Student: The target is a tetratricopeptide repeat protein from Streptomycetaceae, possibly a single domain of it: MAAVQEAVEIRRALTKTNPDAHLPNLASALHNLSIDLGEMGRREEGLTAVREAVSHYRVLANANPHLFGPALQRSLDVTAWLEGLEP

The starting binder is a nanobody: EVQLVESGGGLVQAGGSLRLSCAASGRTSSLSAMGWFRQAPGKERTFVARISLRFGNTYYADSVKGRFTISRDNAKNTVYLQMNSLKPEDTAIYYCAARKSGAAVDEFAYWGQGTQVTVSS

Where do they meet?

Tutor: On a mostly helical surface. All structures and binding outcomes here come from a prediction model, not from measurement. Numbering is sequential along each chain, with no antibody scheme.

Target Asp36 forms a salt bridge with binder Arg50 and a hydrogen bond with Tyr59. Target Glu39 forms a salt bridge with binder Arg99 and hydrogen bonds with Ser52 and Gly102. Nearby, CDR2 covers a hydrophobic patch of target Ile35, Val78 and Trp81.

Student: In CDR1, Ser32 rests against target Glu39. What does S32W do?

Tutor: The design is expected to be a weaker binder than the start. It has no reliable pose, so crowding by the large ring is only a guess.

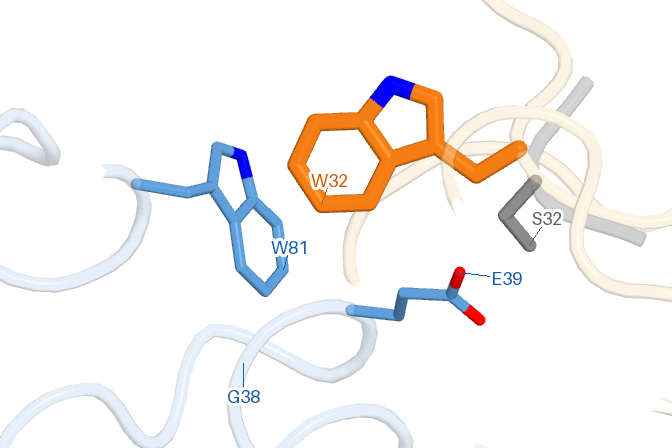
S32W near target Gly38, Glu39 and Trp81, with the old side chain gray, the new one orange and target residues blue. These views use one predicted model apiece and draw its polar contacts as dashes; the text counts only contacts that most of the models share.

Student: And F55W, where CDR2's Phe55 covers target Ile35, Val78 and Trp81?

Tutor: It is superior by the score and becomes the running best. Trp55 keeps those contacts and also reaches target Asp77, probably because its broader ring covers more of the patch.

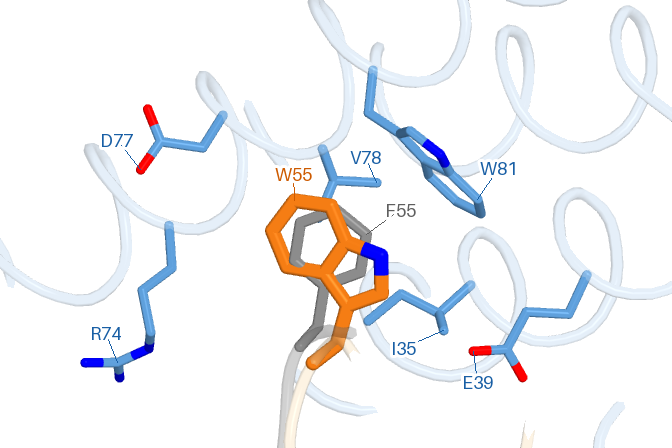
F55W beside target Ile35, Asp77, Val78 and Trp81.

Student: What about W55D + N57L + G102H? Trp55 lies on that patch, Asn57 touches target Ile35, and CDR3's Gly102 bonds backbone to backbone with target Glu39.

Tutor: This is expected to be a far weaker binder than the running best, and its placement is uncertain. A carboxylate on a hydrophobic patch, near target Asp77, is a plausible cause, but the mutations aren't separated.

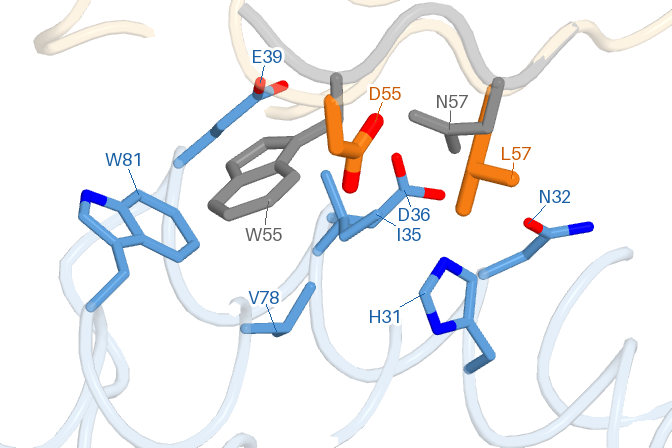
W55D + N57L laid onto the earlier pose, near target Ile35, Val78 and Trp81.

Student: CDR2's Tyr59 contacts target Val4, Asn32 and Asp36, hydrogen-bonding to Asp36 and the Asn32 backbone. How does Y59G fare?

Tutor: It is far inferior by the score, with no dependable pose. Glycine removes both ring and hydroxyl, which presumably costs packing and hydrogen bonds together.

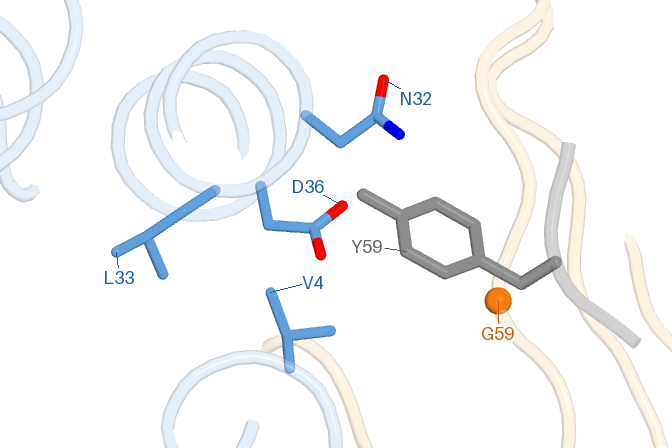
Y59G beside target Val4, Asn32 and Asp36.

Student: S32A + R50Y changes the serine against target Glu39 and the CDR2 arginine paired with target Asp36. What happens?

Tutor: A much weaker binder is expected, and its contacts can't be assigned. Neutral tyrosine cannot form the salt bridge, which may explain it, though Ala32 could contribute.

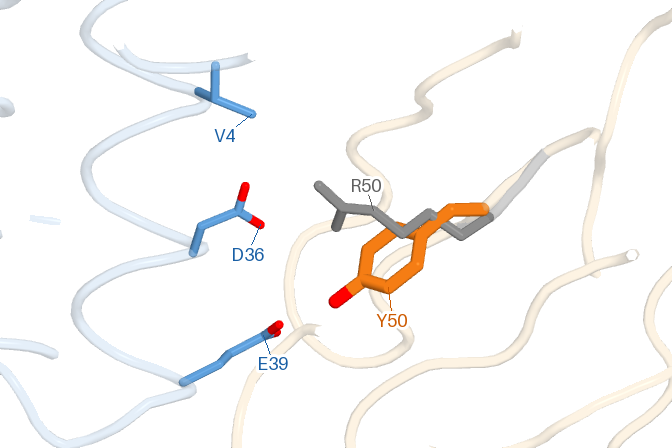
R50Y laid onto the earlier pose, near target Val4, Asp36 and Glu39.

Student: What does W55M do in place of the ring on target Ile35, Asp77, Val78 and Trp81?

Tutor: The design is far inferior by the score. Met55 still meets the hydrophobic residues but loses Asp77, while binder Asn57 gains a hydrogen bond to target Asn32. The patch seems to prefer a broad, rigid ring to a flexible chain.

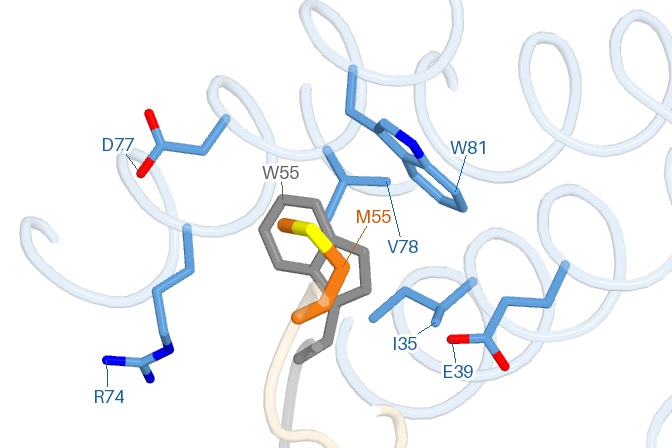
W55M beside target Ile35, Asp77, Val78 and Trp81.

Student: How about S32N + Y59H, at the serine by target Glu39 and the tyrosine bonded to target Asn32 and Asp36?

Tutor: It is about level by the score, so the running best stays. The binder's new Asn32 still touches Glu39 and adds a hydrogen bond to its backbone, while His59 only grazes target Asn32 and Asp36. A gain may offset a loss, or histidine's ring may partly substitute for tyrosine's.

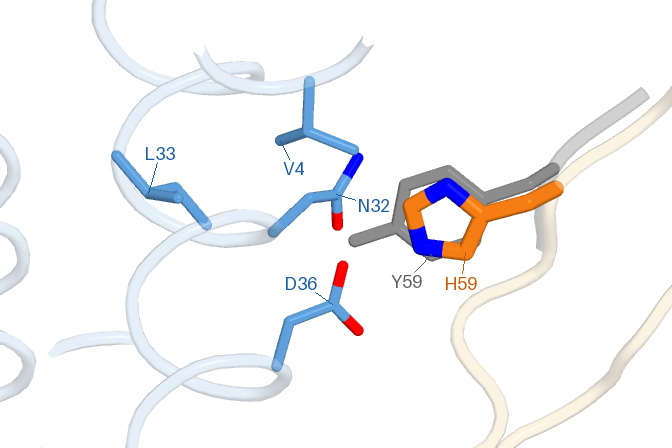
Y59H near target Val4, Asn32 and Asp36.

Student: R54H + Y59E replaces that same tyrosine and CDR2's Arg54, which leans on target Trp81. What is predicted?

Tutor: It is expected to be a far weaker binder, with no trustworthy pose. Glu59 might be repelled by target Asp36, but I can't separate that from losing Arg54.

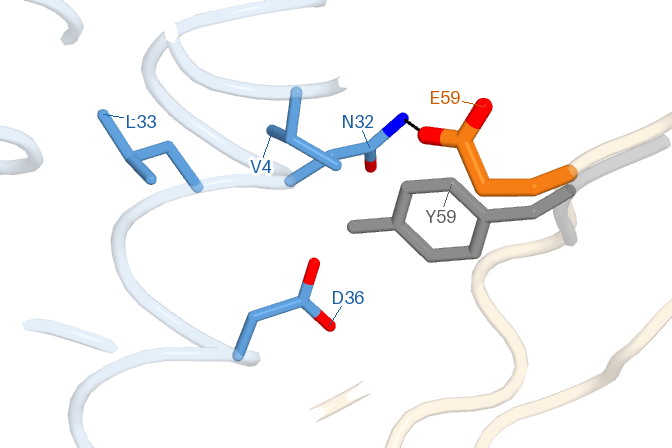
Y59E near target Val4, Asn32 and Asp36.

Student: And Y59T alone, at the tyrosine facing target Val4, Asn32 and Asp36?

Tutor: By the score it is far inferior. Thr59 makes no lasting target contact. It has a hydroxyl, but probably on too short a side chain to reach.

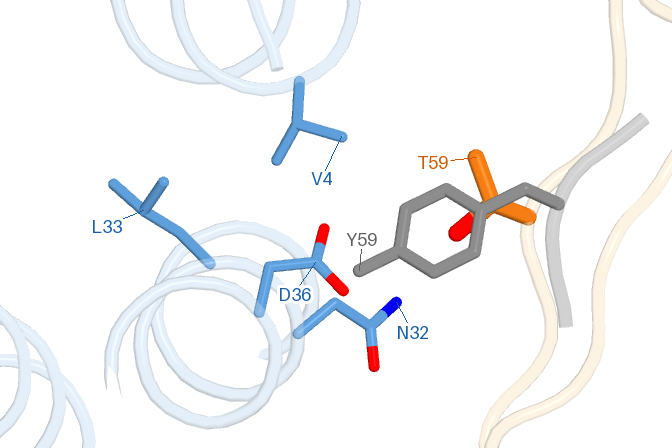
Y59T with target Val4, Asn32 and Asp36.

Student: What of S32R + R50N + W55H? The old residues meet target Glu39, Asp36 and the hydrophobic patch, respectively.

Tutor: This design is expected to be a much weaker binder and can't be placed with confidence. Removing the Asp36 salt bridge and shrinking the ring on the patch could both matter, but no mutation is isolated.

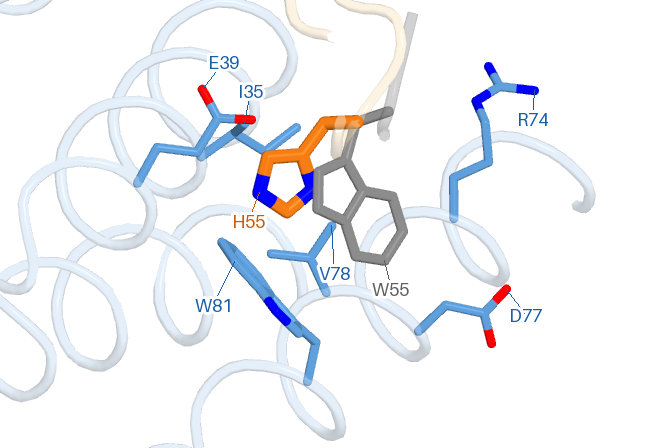
W55H laid onto the earlier pose, near target Ile35, Asp77, Val78 and Trp81.

Student: Binder Asn57 sits against target Ile35. What does N57R bring?

Tutor: It is inferior by the score. Arg57 leaves Ile35 to touch target Asn32 and form a salt bridge with Asp36. Meanwhile, binder Tyr59 loses its bond to the Asn32 backbone, and binder Val105 loses contact with Asp36. The new bridge appears to disturb an already well-occupied region.

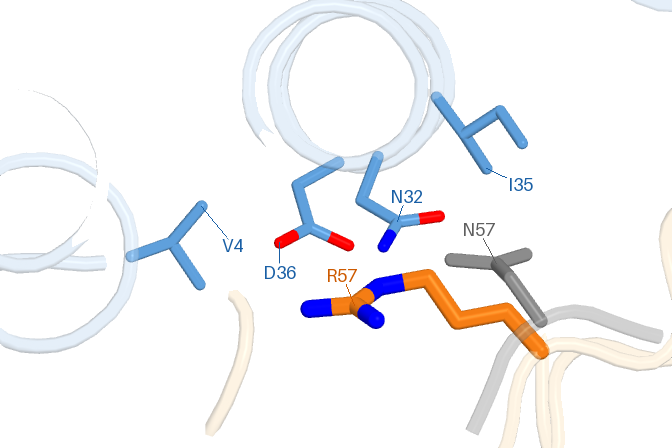
N57R among target Asn32, Ile35 and Asp36.

Student: How does Y59L do, replacing the ring against target Val4, Asn32 and Asp36?

Tutor: A weaker binder is expected, though the drop is smaller than with glycine or threonine. Leu59 has no persistent target contact, suggesting that hydrophobic bulk only partly replaces tyrosine.

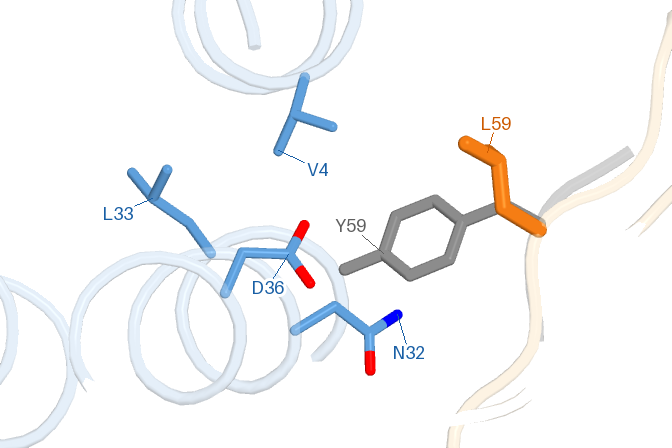
Y59L near target Val4, Asn32 and Asp36.

Student: In the running best's CDR3, Ser101 brushes target Glu39, and Val105 touches target Met1 and Asp36. What about S101N + V105L?

Tutor: It is expected to be a stronger binder, and both mutations join Trp55 in the running best. Asn101 still only brushes Glu39, while Leu105 keeps valine's contacts and adds target Met40. Better packing against the methionines is plausible, though either mutation could be responsible.

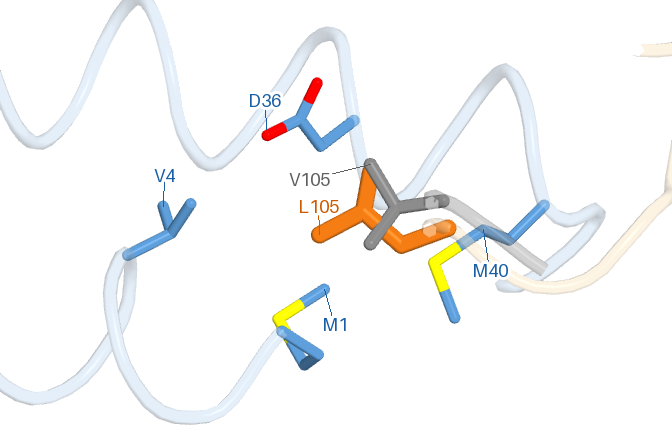
V105L among target Met1, Asp36 and Met40.

Student: And G102K + A109S? Gly102 has its backbone bond to target Glu39, while CDR3's Ala109 has no regular target contact.

Tutor: The design is about even by the score and isn't adopted. Lys102 keeps the bond, and Ser109 stays off the target. A backbone bond needs no particular side chain, which may explain the tolerance.

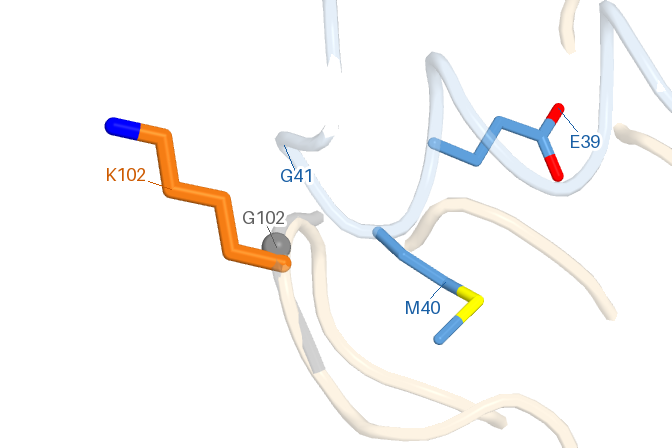
G102K beside target Glu39, Met40 and Gly41.

Student: What does W55F + A103S + L105V do? Trp55 covers the patch, CDR3's Ala103 skims target Glu39 and Met40, and Leu105 meets target Met1, Asp36 and Met40.

Tutor: It is inferior by the score. Phe55 loses target Asp77, Val105 loses Met1, and binder Tyr59 stops packing against Asp36, while Ser103 skims the surface as alanine does. The smaller side chains at 55 and 105 probably cover less of the site.

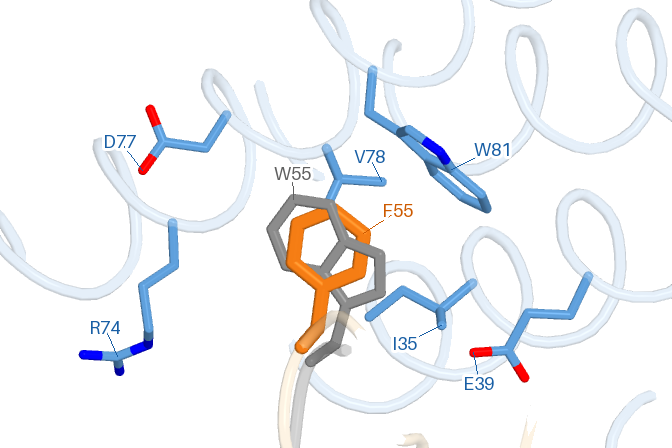
W55F beside target Ile35, Asp77, Val78 and Trp81.

Student: And A103S by itself, at that light contact with target Glu39 and Met40?

Tutor: Predicted binding is essentially unchanged, and the running best stays. Ser103 remains marginal, although binder Leu105 loses Met40, so that contact alone may not be decisive. This points to positions 55 and 105 for the previous design's decline.

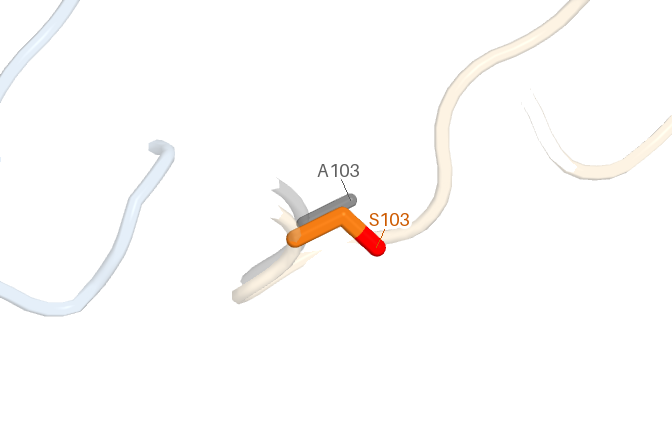
A103S, with no target residue close enough to draw.

Student: How about N101Y + G102K + A109S? Asn101 grazes target Glu39, Gly102 bonds to its backbone, and Ala109 has no stable target partner.

Tutor: This is superior by the score, and all three enter the running best. Tyr101 packs against Glu39, Lys102 keeps the backbone bond, and Ser109 remains uninvolved. Since G102K + A109S alone makes little difference, the gain likely comes from Tyr101, whose ring offers glutamate a broader surface.

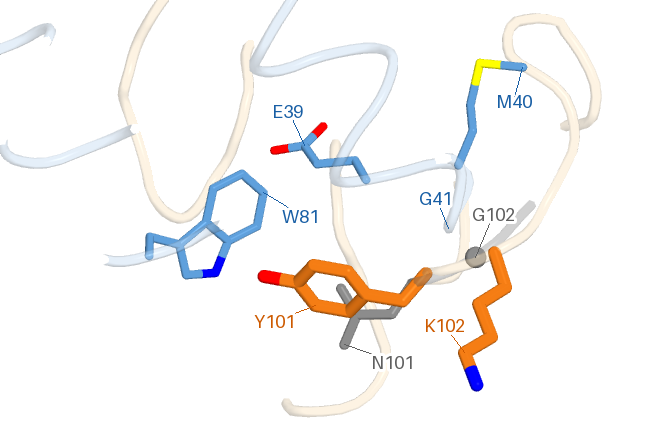
N101Y + G102K near target Glu39, Met40, Gly41 and Trp81.

Student: CDR3's Phe108 doesn't consistently touch the target. What happens with F108Y?

Tutor: It is comparable by the score and isn't kept. Tyr108 also lacks a lasting contact, so the hydroxyl apparently finds no target partner.

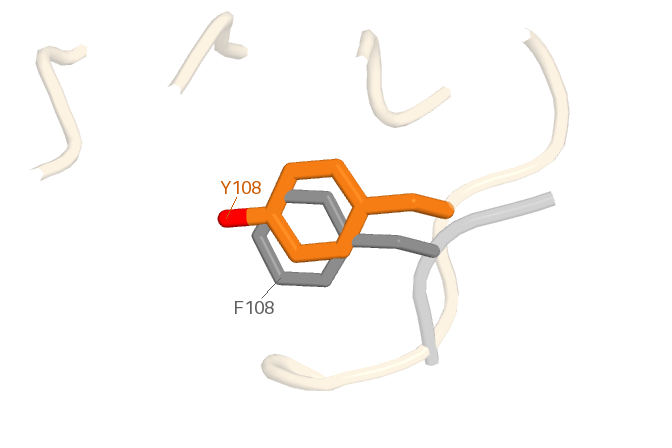
F108Y, with no target residue near enough to show.

Student: What about R54I + R99L + L105I? Arg54 leans on target Trp81, CDR3's Arg99 pairs with target Glu39, and Leu105 contacts target Met1, Asp36 and Met40.

Tutor: It is expected to be a far weaker binder, and no reliable pose emerges. Losing the Glu39 salt bridge is a reasonable suspect, but the other mutations may share the blame.

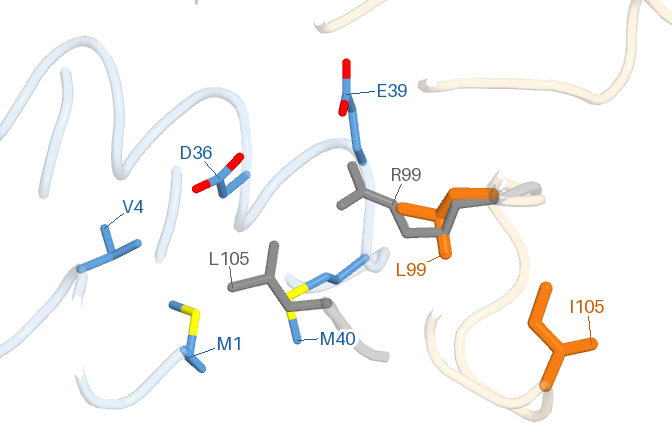
R99L + L105I laid onto the earlier pose, near target Met1, Asp36, Glu39 and Met40.

Student: Which design is best overall?

Tutor: The one carrying F55W + S101Y + G102K + V105L + A109S. It is expected to be a far stronger binder than the start, and its interface is confidently predicted.

Its sequence is: EVQLVESGGGLVQAGGSLRLSCAASGRTSSLSAMGWFRQAPGKERTFVARISLRWGNTYYADSVKGRFTISRDNAKNTVYLQMNSLKPEDTAIYYCAARKYKAALDEFSYWGQGTQVTVSS

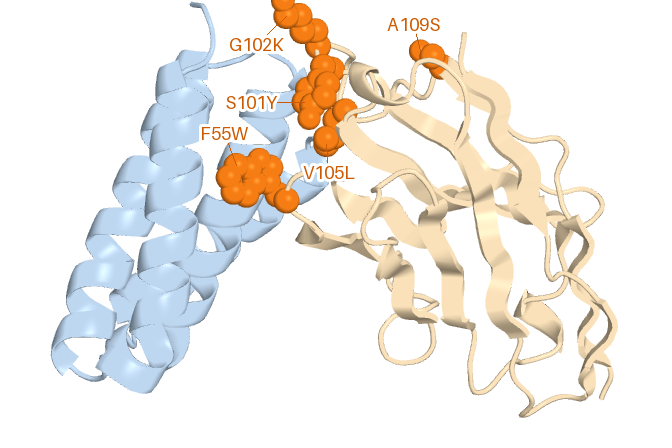
The whole final complex, with the target pale blue, the binder pale orange and side chains that differ from the start as orange spheres.

Student: So what does this target want from a binder?

Tutor: The predictions favor a broad aromatic at binder position 55, ideally tryptophan, over target Ile35, Val78 and Trp81, flanked by binder Arg54 and Asn57. They favor tyrosine at 101 against target Glu39, and probably leucine at 105 by the target's methionines. They also support keeping Arg50 and Arg99 opposite target Asp36 and Glu39, though these are only replaced alongside other mutations. Binder Ser52 and the backbone at 102 supply hydrogen bonds to Glu39.

Binder Tyr59 looks worth keeping, since every single replacement tried is inferior by the score, even though it isn't among the final design's main contacts. Positions 102, 103, 108 and 109 appear to allow some variation. The predictions discourage tryptophan at 32, smaller or flexible side chains at 55, non-aromatic ones at 59, and an extra arginine at 57 competing for target Asp36.